Student: The target is the secretion system C-terminal sorting domain-containing protein from Flavipsychrobacter stenotrophus.

Target sequence: MNDVTIIPNPAHNIISVQVTNSNTNGTVELINTIGQLVGKQAISSGTTSMDISALPTGLYIAVVHVNGAMVVKKVQKL

Starting nanobody, numbered sequentially: QVQLVESGGGSVQAGGSLRLSCAASGYVSGIVGMAWFRQAPGKGDERVAVIFLKVGVTNYADSVKGRFTISQDNAKNTVYLQMNSLKPEDTALYYCASLEFSAYSGRPWNWGQGTQVTVSS

Here is the predicted structure of the unmutated complex.
Amino acid sequence: MNDVTIIPNPAHNIISVQVTNSNTNGTVELINTIGQLVGKQAISSGTTSMDISALPTGLYIAVVHVNGAMVVKKVQKL
Amino acid sequence: QVQLVESGGGSVQAGGSLRLSCAASGYVSGIVGMAWFRQAPGKGDERVAVIFLKVGVTNYADSVKGRFTISQDNAKNTVYLQMNSLKPEDTALYYCASLEFSAYSGRPWNWGQGTQVTVSS
């Protein structure tokens, strides 16, 4: 099972998405609470950073696809 | 492919309650969220309620806040819409939709055929 960590959370401008126990490729998609895609980024070598500075303050859902699995996390944007 | 089957629609008097159900089957492992939409005469589609299944986050249209509740039964791949204090303005075709991130974001919502709700004065 892949563990996914998103830090910092809450975040102002940048989040780091990290997949533990893996140097794998994947994707992270960021969605607002009405289901609209607001960000998408590839994960290389098990990590990526996303600039969220342009997003409104609020709650977001991060959908991480890695190793054929889907992991979903809440992200609070300040 | 995900199939969505809505049920629970019908006719009620204003002030009444209904509970809609949406059962998902098929390739359900890729579903991130589920939603209820409604289409009323003279108004476009309205997103009524959204739930993100794995994290339990919900969102409601202002027109239904405090009256409608979306919920889930994860064991049955089913979401519900409890509709209380119904008004004639809630009359619409209600349809369920699933949000899937399989590989292509060009079709973010997959939806069912709908169930009619009619609220009489």
């Amino acid at each position: 099972m892949n563990d996914v960590t998103i830090i910092p959370n809450p975040a102002h401008n940048i989040i780091s998405v990290q997949v533990t126990n893996s140097n794998t490729n994947g994707t992270v998609e960021l969605i607002n609470t009405i289901g609209q895609l607001v960000g998408k980024q590839a994960i290389s070598s098990g990590t990526t950073s996303m600039d969220i500075s342009a997003l409104p303050t609020g709650l977001y859902i991060a959908v991480v696809h890695v190793n054929g699995a889907m992991v979903v996390k809440k992200v609070q944007k300040l | 492919q995900v199939q969505l089957v809505e049920s629970g629609g019908g006719s009620v008097q204003a002030g009444g309650s209904l509970r809609l159900s949406c059962a998902a089957s098929g390739y359900v492992s890729g579903i991130v969220g589920m939603a209820w939409f409604r289409q009323a005469p003279g108004k476009g589609d309205e997103r009524v309620a959204v739930i993100f299944l794995k994290v339990g986050v919900t969102n409601y249209a202002d027109s239904v806040k405090g009256r409608f509740t979306i919920s889930q039964d994860n064991a049955k791949n089913t979401v519900y819409l409890q509709m209380n204090s119904l008004k004639p303005e809630d009359t619409a075709l209600y349809y369920c939709a699933s949000l899937e991130f399989s590989a292509y974001s060009g079709r973010p919502w997959n939806w069912g055929q709908g169930t009619q709700v009619t609220v009489s004065s």

Tutor: Every structure and effect here is a computed prediction, plausible but unverified by measurement.

Student: Is binding to the target preserved in the G30R+A103Y+S105E design?

Tutor: Yes, predicted binding is essentially preserved. In the binder's CDR3, Y103 rests against the target's T27, where alanine made no lasting contact, and E105 only grazes the target's E29. In CDR1, R30 gives up glycine's faint touch on the target's M70. We keep the starting design.

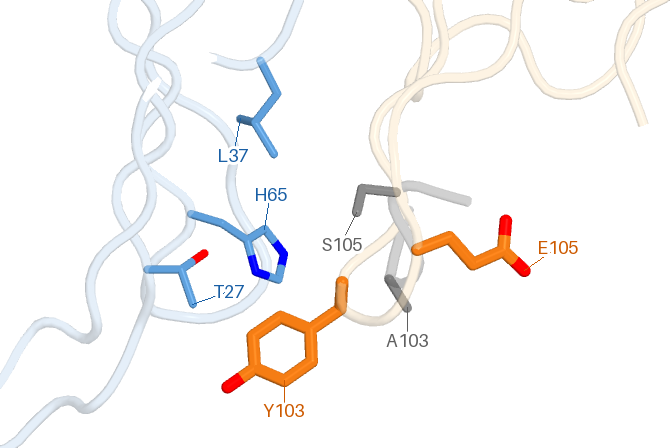
A103Y+S105E near the target's T27, L37 and H65, with old side chains gray, new ones orange and target residues blue. These views use one predicted model apiece and draw its polar contacts as dashes; the description keeps to bonds found in a majority of the models.

Student: What is your verdict on G30R+A103Y alone: a help, a hindrance, or neither?

Tutor: Neither, by prediction. R30 brushes the target's M70 much as glycine does, and Y103 only skims the target's E29 and K40. Neither larger side chain finds a firm seat, and the starting design stays.

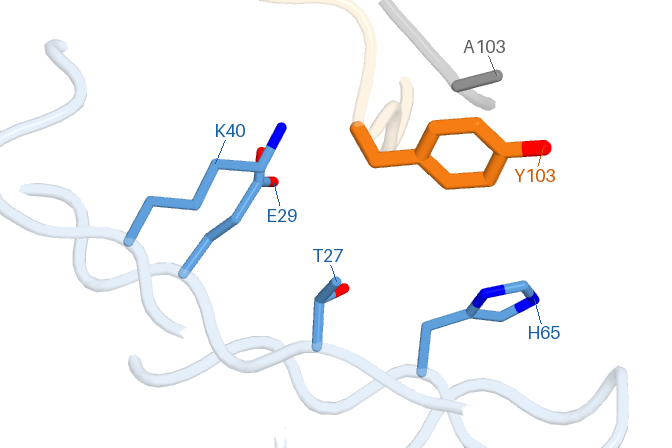
A103Y with the target's T27, E29, K40 and H65.

Student: Explain what G33L+A103Y+S105E does to binding.

Tutor: It leaves predicted binding about unchanged. Y103 lies against the target's G26, T27 and H65, and E105 forms a salt bridge with its K40. L33, in CDR1, just reaches the target's G35, but the binder's F52 and L99 lose their packing there. Gains and losses may cancel, and nothing is carried forward.

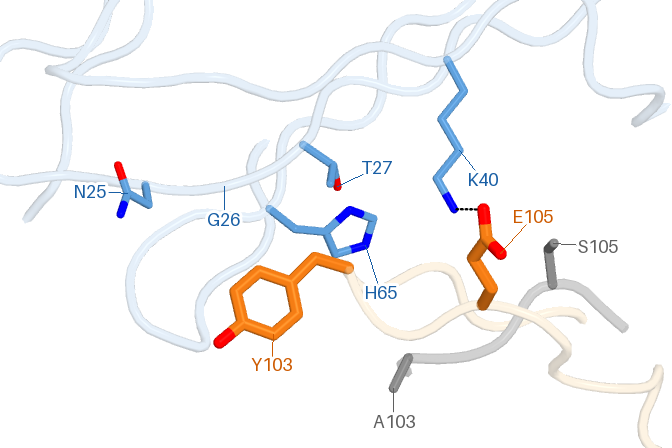
A103Y+S105E near the target's G26, T27, K40 and H65, with the old binder laid onto the new pose.

Student: Is binding preserved with S29Y+G30R+L99R?

Tutor: Preserved and improved, in the model. In CDR3, L99 simply rests on the target's G35, whereas R99 hydrogen-bonds to that residue's backbone and packs against the target's I31. Arginine suits an exposed loop, with a long stem for packing and a tip that donates hydrogen bonds. In CDR1, Y29 grazes the target's M70 as serine does, and R30 has no stable contact. R99 looks the likeliest contributor, though this design doesn't isolate it. All three substitutions enter the best design so far.

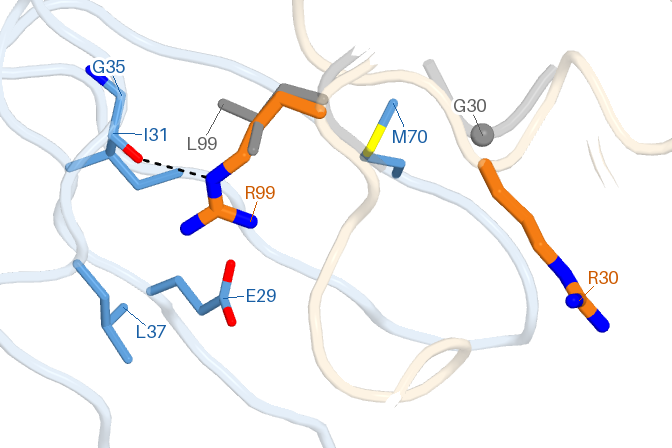
L99R+G30R with the target's I31, G35 and M70.

Student: Is F52I+F101T a help, a hindrance, or neither?

Tutor: A predicted hindrance. In CDR2, the F52 ring spans the target's I31, T33, G35 and I61, while isoleucine reaches only I61. In CDR3, T101 leaves the target's E29, though it gains packing on M70 and a hydrogen bond to H65. Smaller side chains probably cover this largely nonpolar face less well, but I can't divide the blame. Both phenylalanines stay.

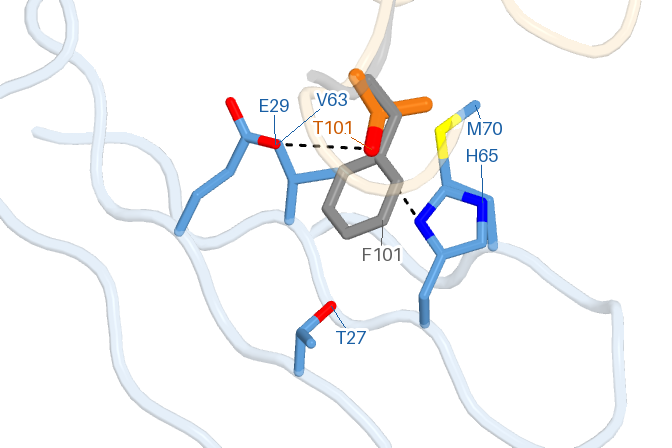
F101T with the target's E29, V63, H65 and M70.

Student: What does N59Q do to binding?

Tutor: It impairs predicted binding. At this CDR2 position, both amides hydrogen-bond to the target's T33 and pack against it, so the contacts don't explain the loss. Perhaps the longer glutamine pays more to hold the same geometry. We keep N59.

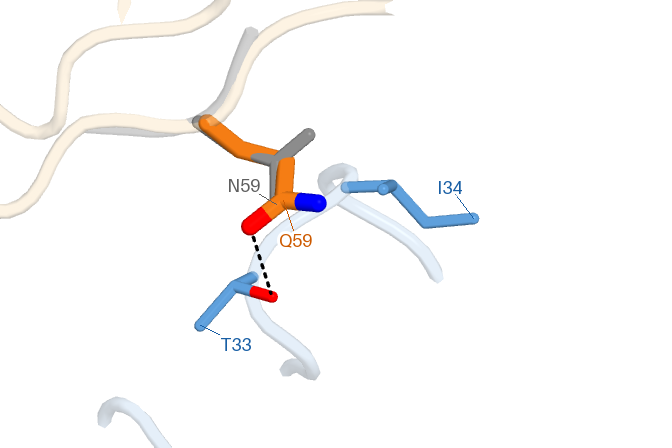
N59Q beside the target's T33 and I34.

Student: Does binding hold up with V55T+F101I+S102G?

Tutor: No, it's predicted to fall. In CDR2, V55 lies along the target's V72, K73 and K74, and the more polar threonine loses K73. I101 trades the target's E29 for M70. In CDR3, G102 keeps the backbone hydrogen bond to E29 but lacks serine's side-chain bonds to the target's E29 and K40. Any of these could matter, and none is kept.

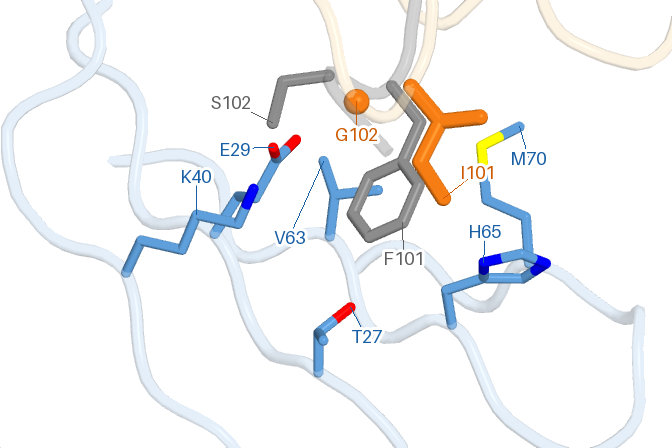
F101I+S102G with the target's E29, K40, V63, H65 and M70.

Student: And your verdict on G33L+A103Y?

Tutor: A help, the model predicts. Neither original residue has a steady contact, whereas L33 lightly touches the target's G35 and Y103 packs against its H65. The binder's F101 shifts from the target's V63 to I31 and makes a backbone hydrogen bond to H65, so the pair may reseat CDR3. Earlier, this pair brought no gain, but that design included S105E and lacked S29Y+G30R+L99R, so context seems to matter. This becomes the best design so far.

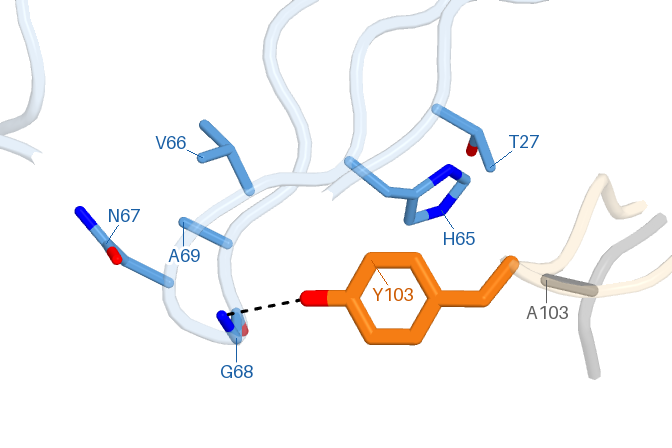
A103Y with the target's T27, H65 and N67.

Student: Explain the effect of S105F.

Tutor: It enhances predicted binding, apparently indirectly. S105 grazes the target's E29 and K40, while F105 makes no lasting contact. However, the binder's Y103 moves off the target's H65 to pack against E29 and K40, with a backbone hydrogen bond to E29. The phenylalanine may favor a loop shape that seats the tyrosine along these strands. We carry it forward.

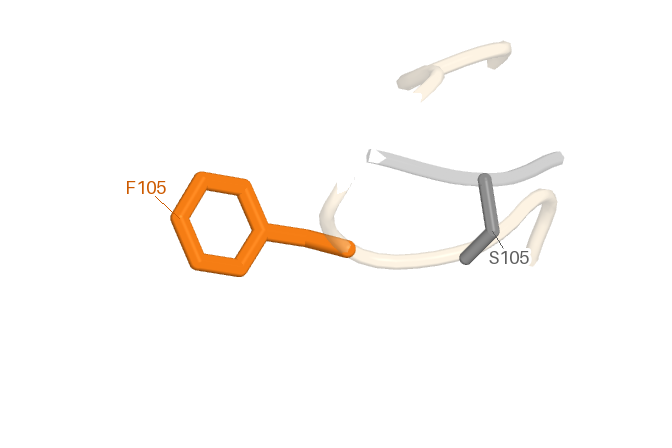
S105F, with the old binder laid onto the new pose and no target residue close enough to draw.

Student: Is binding preserved in the R99S design?

Tutor: No, predicted binding drops sharply. Serine loses arginine's hydrogen bond to the backbone of the target's G35 and makes no stable contact in its place. The binder's Y103 also slips off the target's Q41. This lone substitution shows that position 99 matters, probably because reaching that loop takes a long side chain. R99 stays.

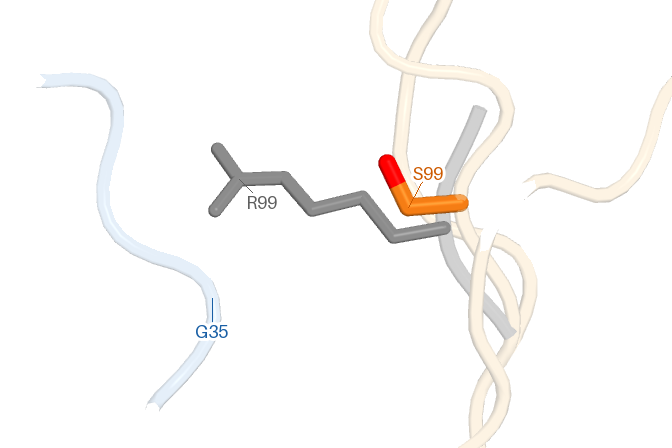
R99S beside the target's G35.

Student: Would you call Y29I+V50Y a help, a hindrance, or neither?

Tutor: A major hindrance, as predicted. I29 brushes the target's M70 just as tyrosine does. In CDR2, V50 only skims the target's T33 and I34, whereas Y50 presses on I34. Meanwhile the binder's framework R47 loses I34, and its V57 loses the target's I61. I suspect the ring crowds out existing contacts, though Y29I could contribute. Both are dropped.

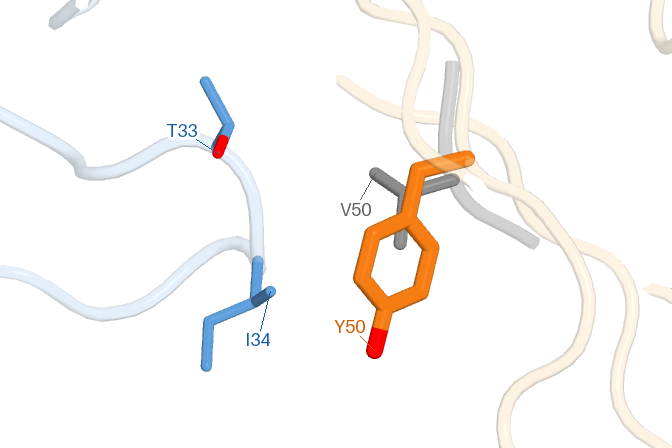
V50Y with the target's T33 and I34.

Student: What does R99N+S102H+Y103N do?

Tutor: It severely impairs predicted binding. N99, like serine, fails to reach the target's G35. H102 loses the backbone hydrogen bond to the target's E29. Y103 covers the target's T27, E29, K40 and Q41 and bonds to E29 through its backbone, while asparagine merely grazes E29 and K40. Much of CDR3's hold goes at once, so the best design so far stands.

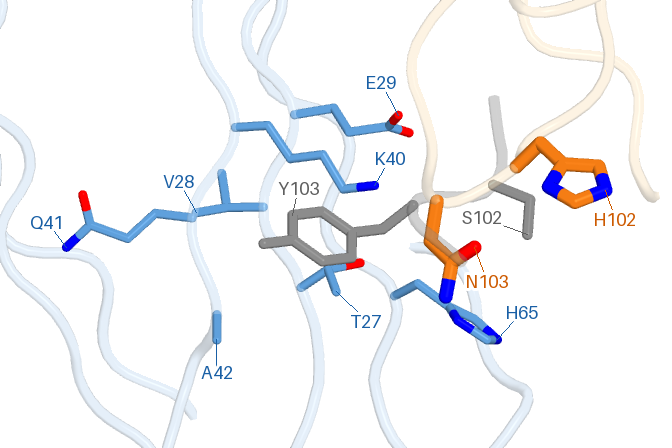
Y103N+S102H with the target's T27, E29, K40 and Q41.

Student: Is binding preserved with F101W+Y103R?

Tutor: No, it's greatly reduced in the model. F101 sits on the target's E29 and I31, while the bulkier tryptophan settles on H65 and M70 instead. R103 keeps none of tyrosine's contacts, and the binder's Y104 leaves the target's T27. Arginine may suit this spot poorly, being flexible and sharing the charge of the target's K40, but either substitution could be responsible. Neither is kept.

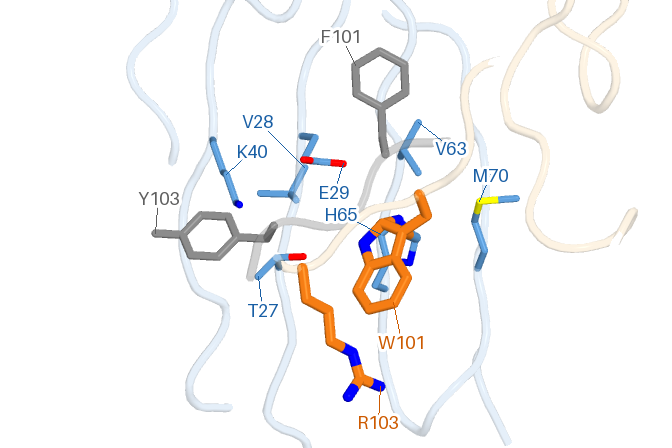
F101W+Y103R with the target's E29, K40, H65 and M70.

Student: What is the verdict on W109Y?

Tutor: A large predicted hindrance. W109, late in CDR3, has no steady target contact, and tyrosine only brushes the target's I34 and G35. Yet the binder's Y103 loses its packing on the target's E29, and its R107 leaves the target's L37. The tryptophan may brace the loop from within the nanobody, so it stays.

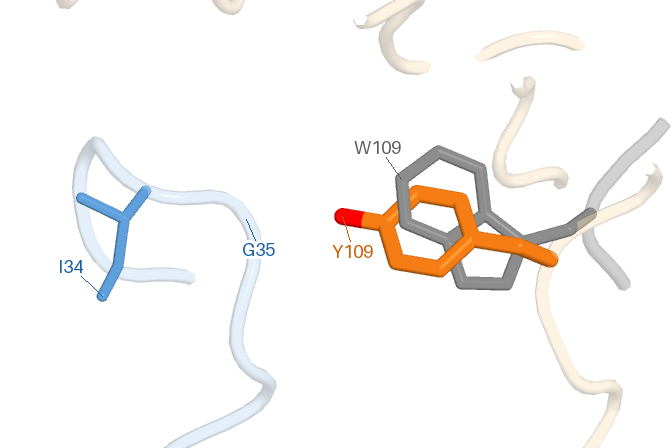
W109Y near the target's I34 and G35.

Student: Explain what the reversion Y29S+R30G does.

Tutor: It leaves predicted binding about the same. Old and new residues alike only graze the target's M70, though some CDR3 contacts shuffle. This supports L99R as the main source of the earlier gain from S29Y+G30R+L99R. With no improvement here, Y29 and R30 remain.

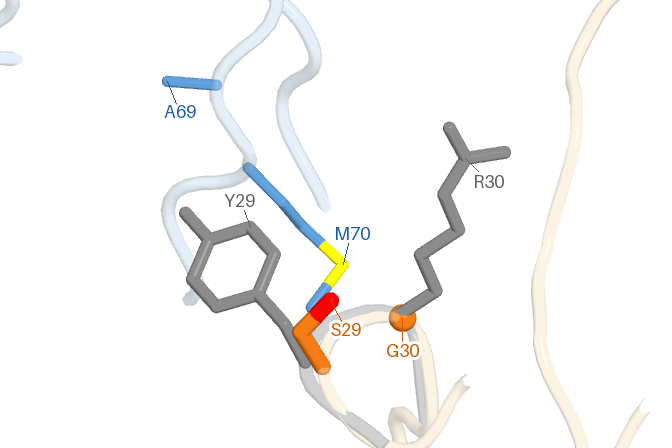
Y29S+R30G with the target's A69 and M70.

Student: Is binding preserved in the E100R+F101Y+G106E design?

Tutor: It's preserved and improved, by prediction. Y101 keeps phenylalanine's packing on the target's E29 and I31, and exchanges a backbone hydrogen bond to H65 for a bond to the backbone of G35, which its added hydroxyl makes possible. The binder's Y103 gains packing on the target's A42 and a backbone bond to K40, while R107 loses its salt bridge to E29. Positions 100 and 106 have no steady target contact before or after, but their new charges could influence the loop, so Y101 can't take sole credit. All three join the best design so far.

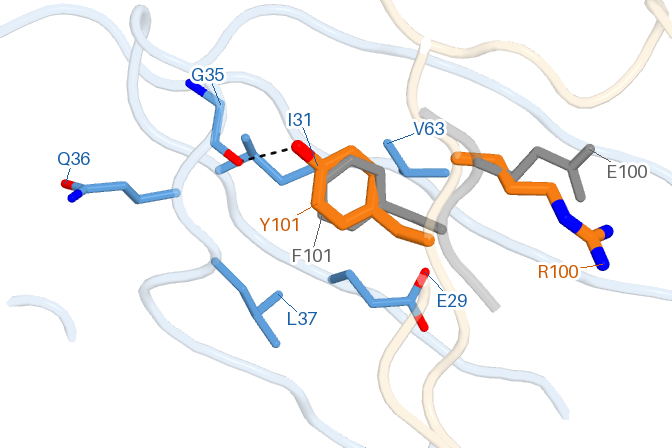
F101Y+E100R with the target's E29, I31 and G35.

Student: Is Y29F a help, a hindrance, or neither?

Tutor: Neither, really, in the prediction. Y29 now packs against the target's M70 and hydrogen-bonds to its backbone, while phenylalanine, lacking the hydroxyl, only grazes it. That contact seems to add little, and Y29 is retained.

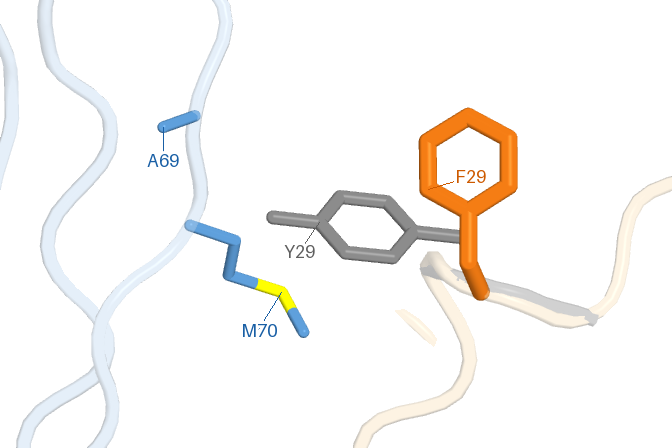
Y29F with the target's A69 and M70.

Student: Which design is best overall?

Tutor: The one carrying S29Y+G30R+G33L+L99R+E100R+F101Y+A103Y+S105F+G106E. It is predicted to bind far better than the start, with a confidently modelled interface.

Final sequence: QVQLVESGGGSVQAGGSLRLSCAASGYVYRIVLMAWFRQAPGKGDERVAVIFLKVGVTNYADSVKGRFTISQDNAKNTVYLQMNSLKPEDTALYYCASRRYSYYFERPWNWGQGTQVTVSS

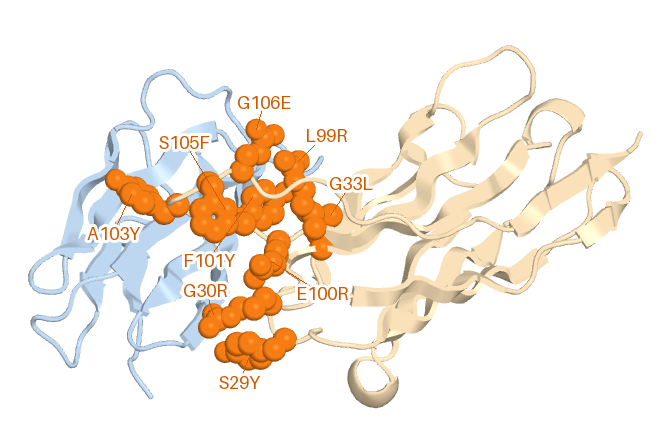
The final complex, with the target pale blue, the binder pale orange and side chains that differ from the start as orange spheres.

Student: What does this target want from a binder?

Tutor: The predictions favor covering its strands with aromatic and nonpolar side chains while hydrogen-bonding to the loop from T33 to G35. In the binder's CDR2, that means F52 over the target's I31 and I61, valines at 55 and 57 along its V72 to K74 and L59, and the short amide N59 at its T33. The binder's V32 covers the target's V63 and M70, and R47 rests on I34.

In CDR3, they favor a long hydrogen-bond donor, R99, at the target's G35, tyrosine or phenylalanine at 101 over its E29 and I31, and tyrosine at 103 across its T27 and K40 to A42. F105 and W109 appear to help by shaping the loop, while positions 29 and 30 are tolerant.

They disfavor shortening 99, lengthening 59 and replacing W109 with tyrosine. With less certainty, since these substitutions come in combinations, they also disfavor bulk at 50, tryptophan at 101 and losing the rings at 52, 101 or 103.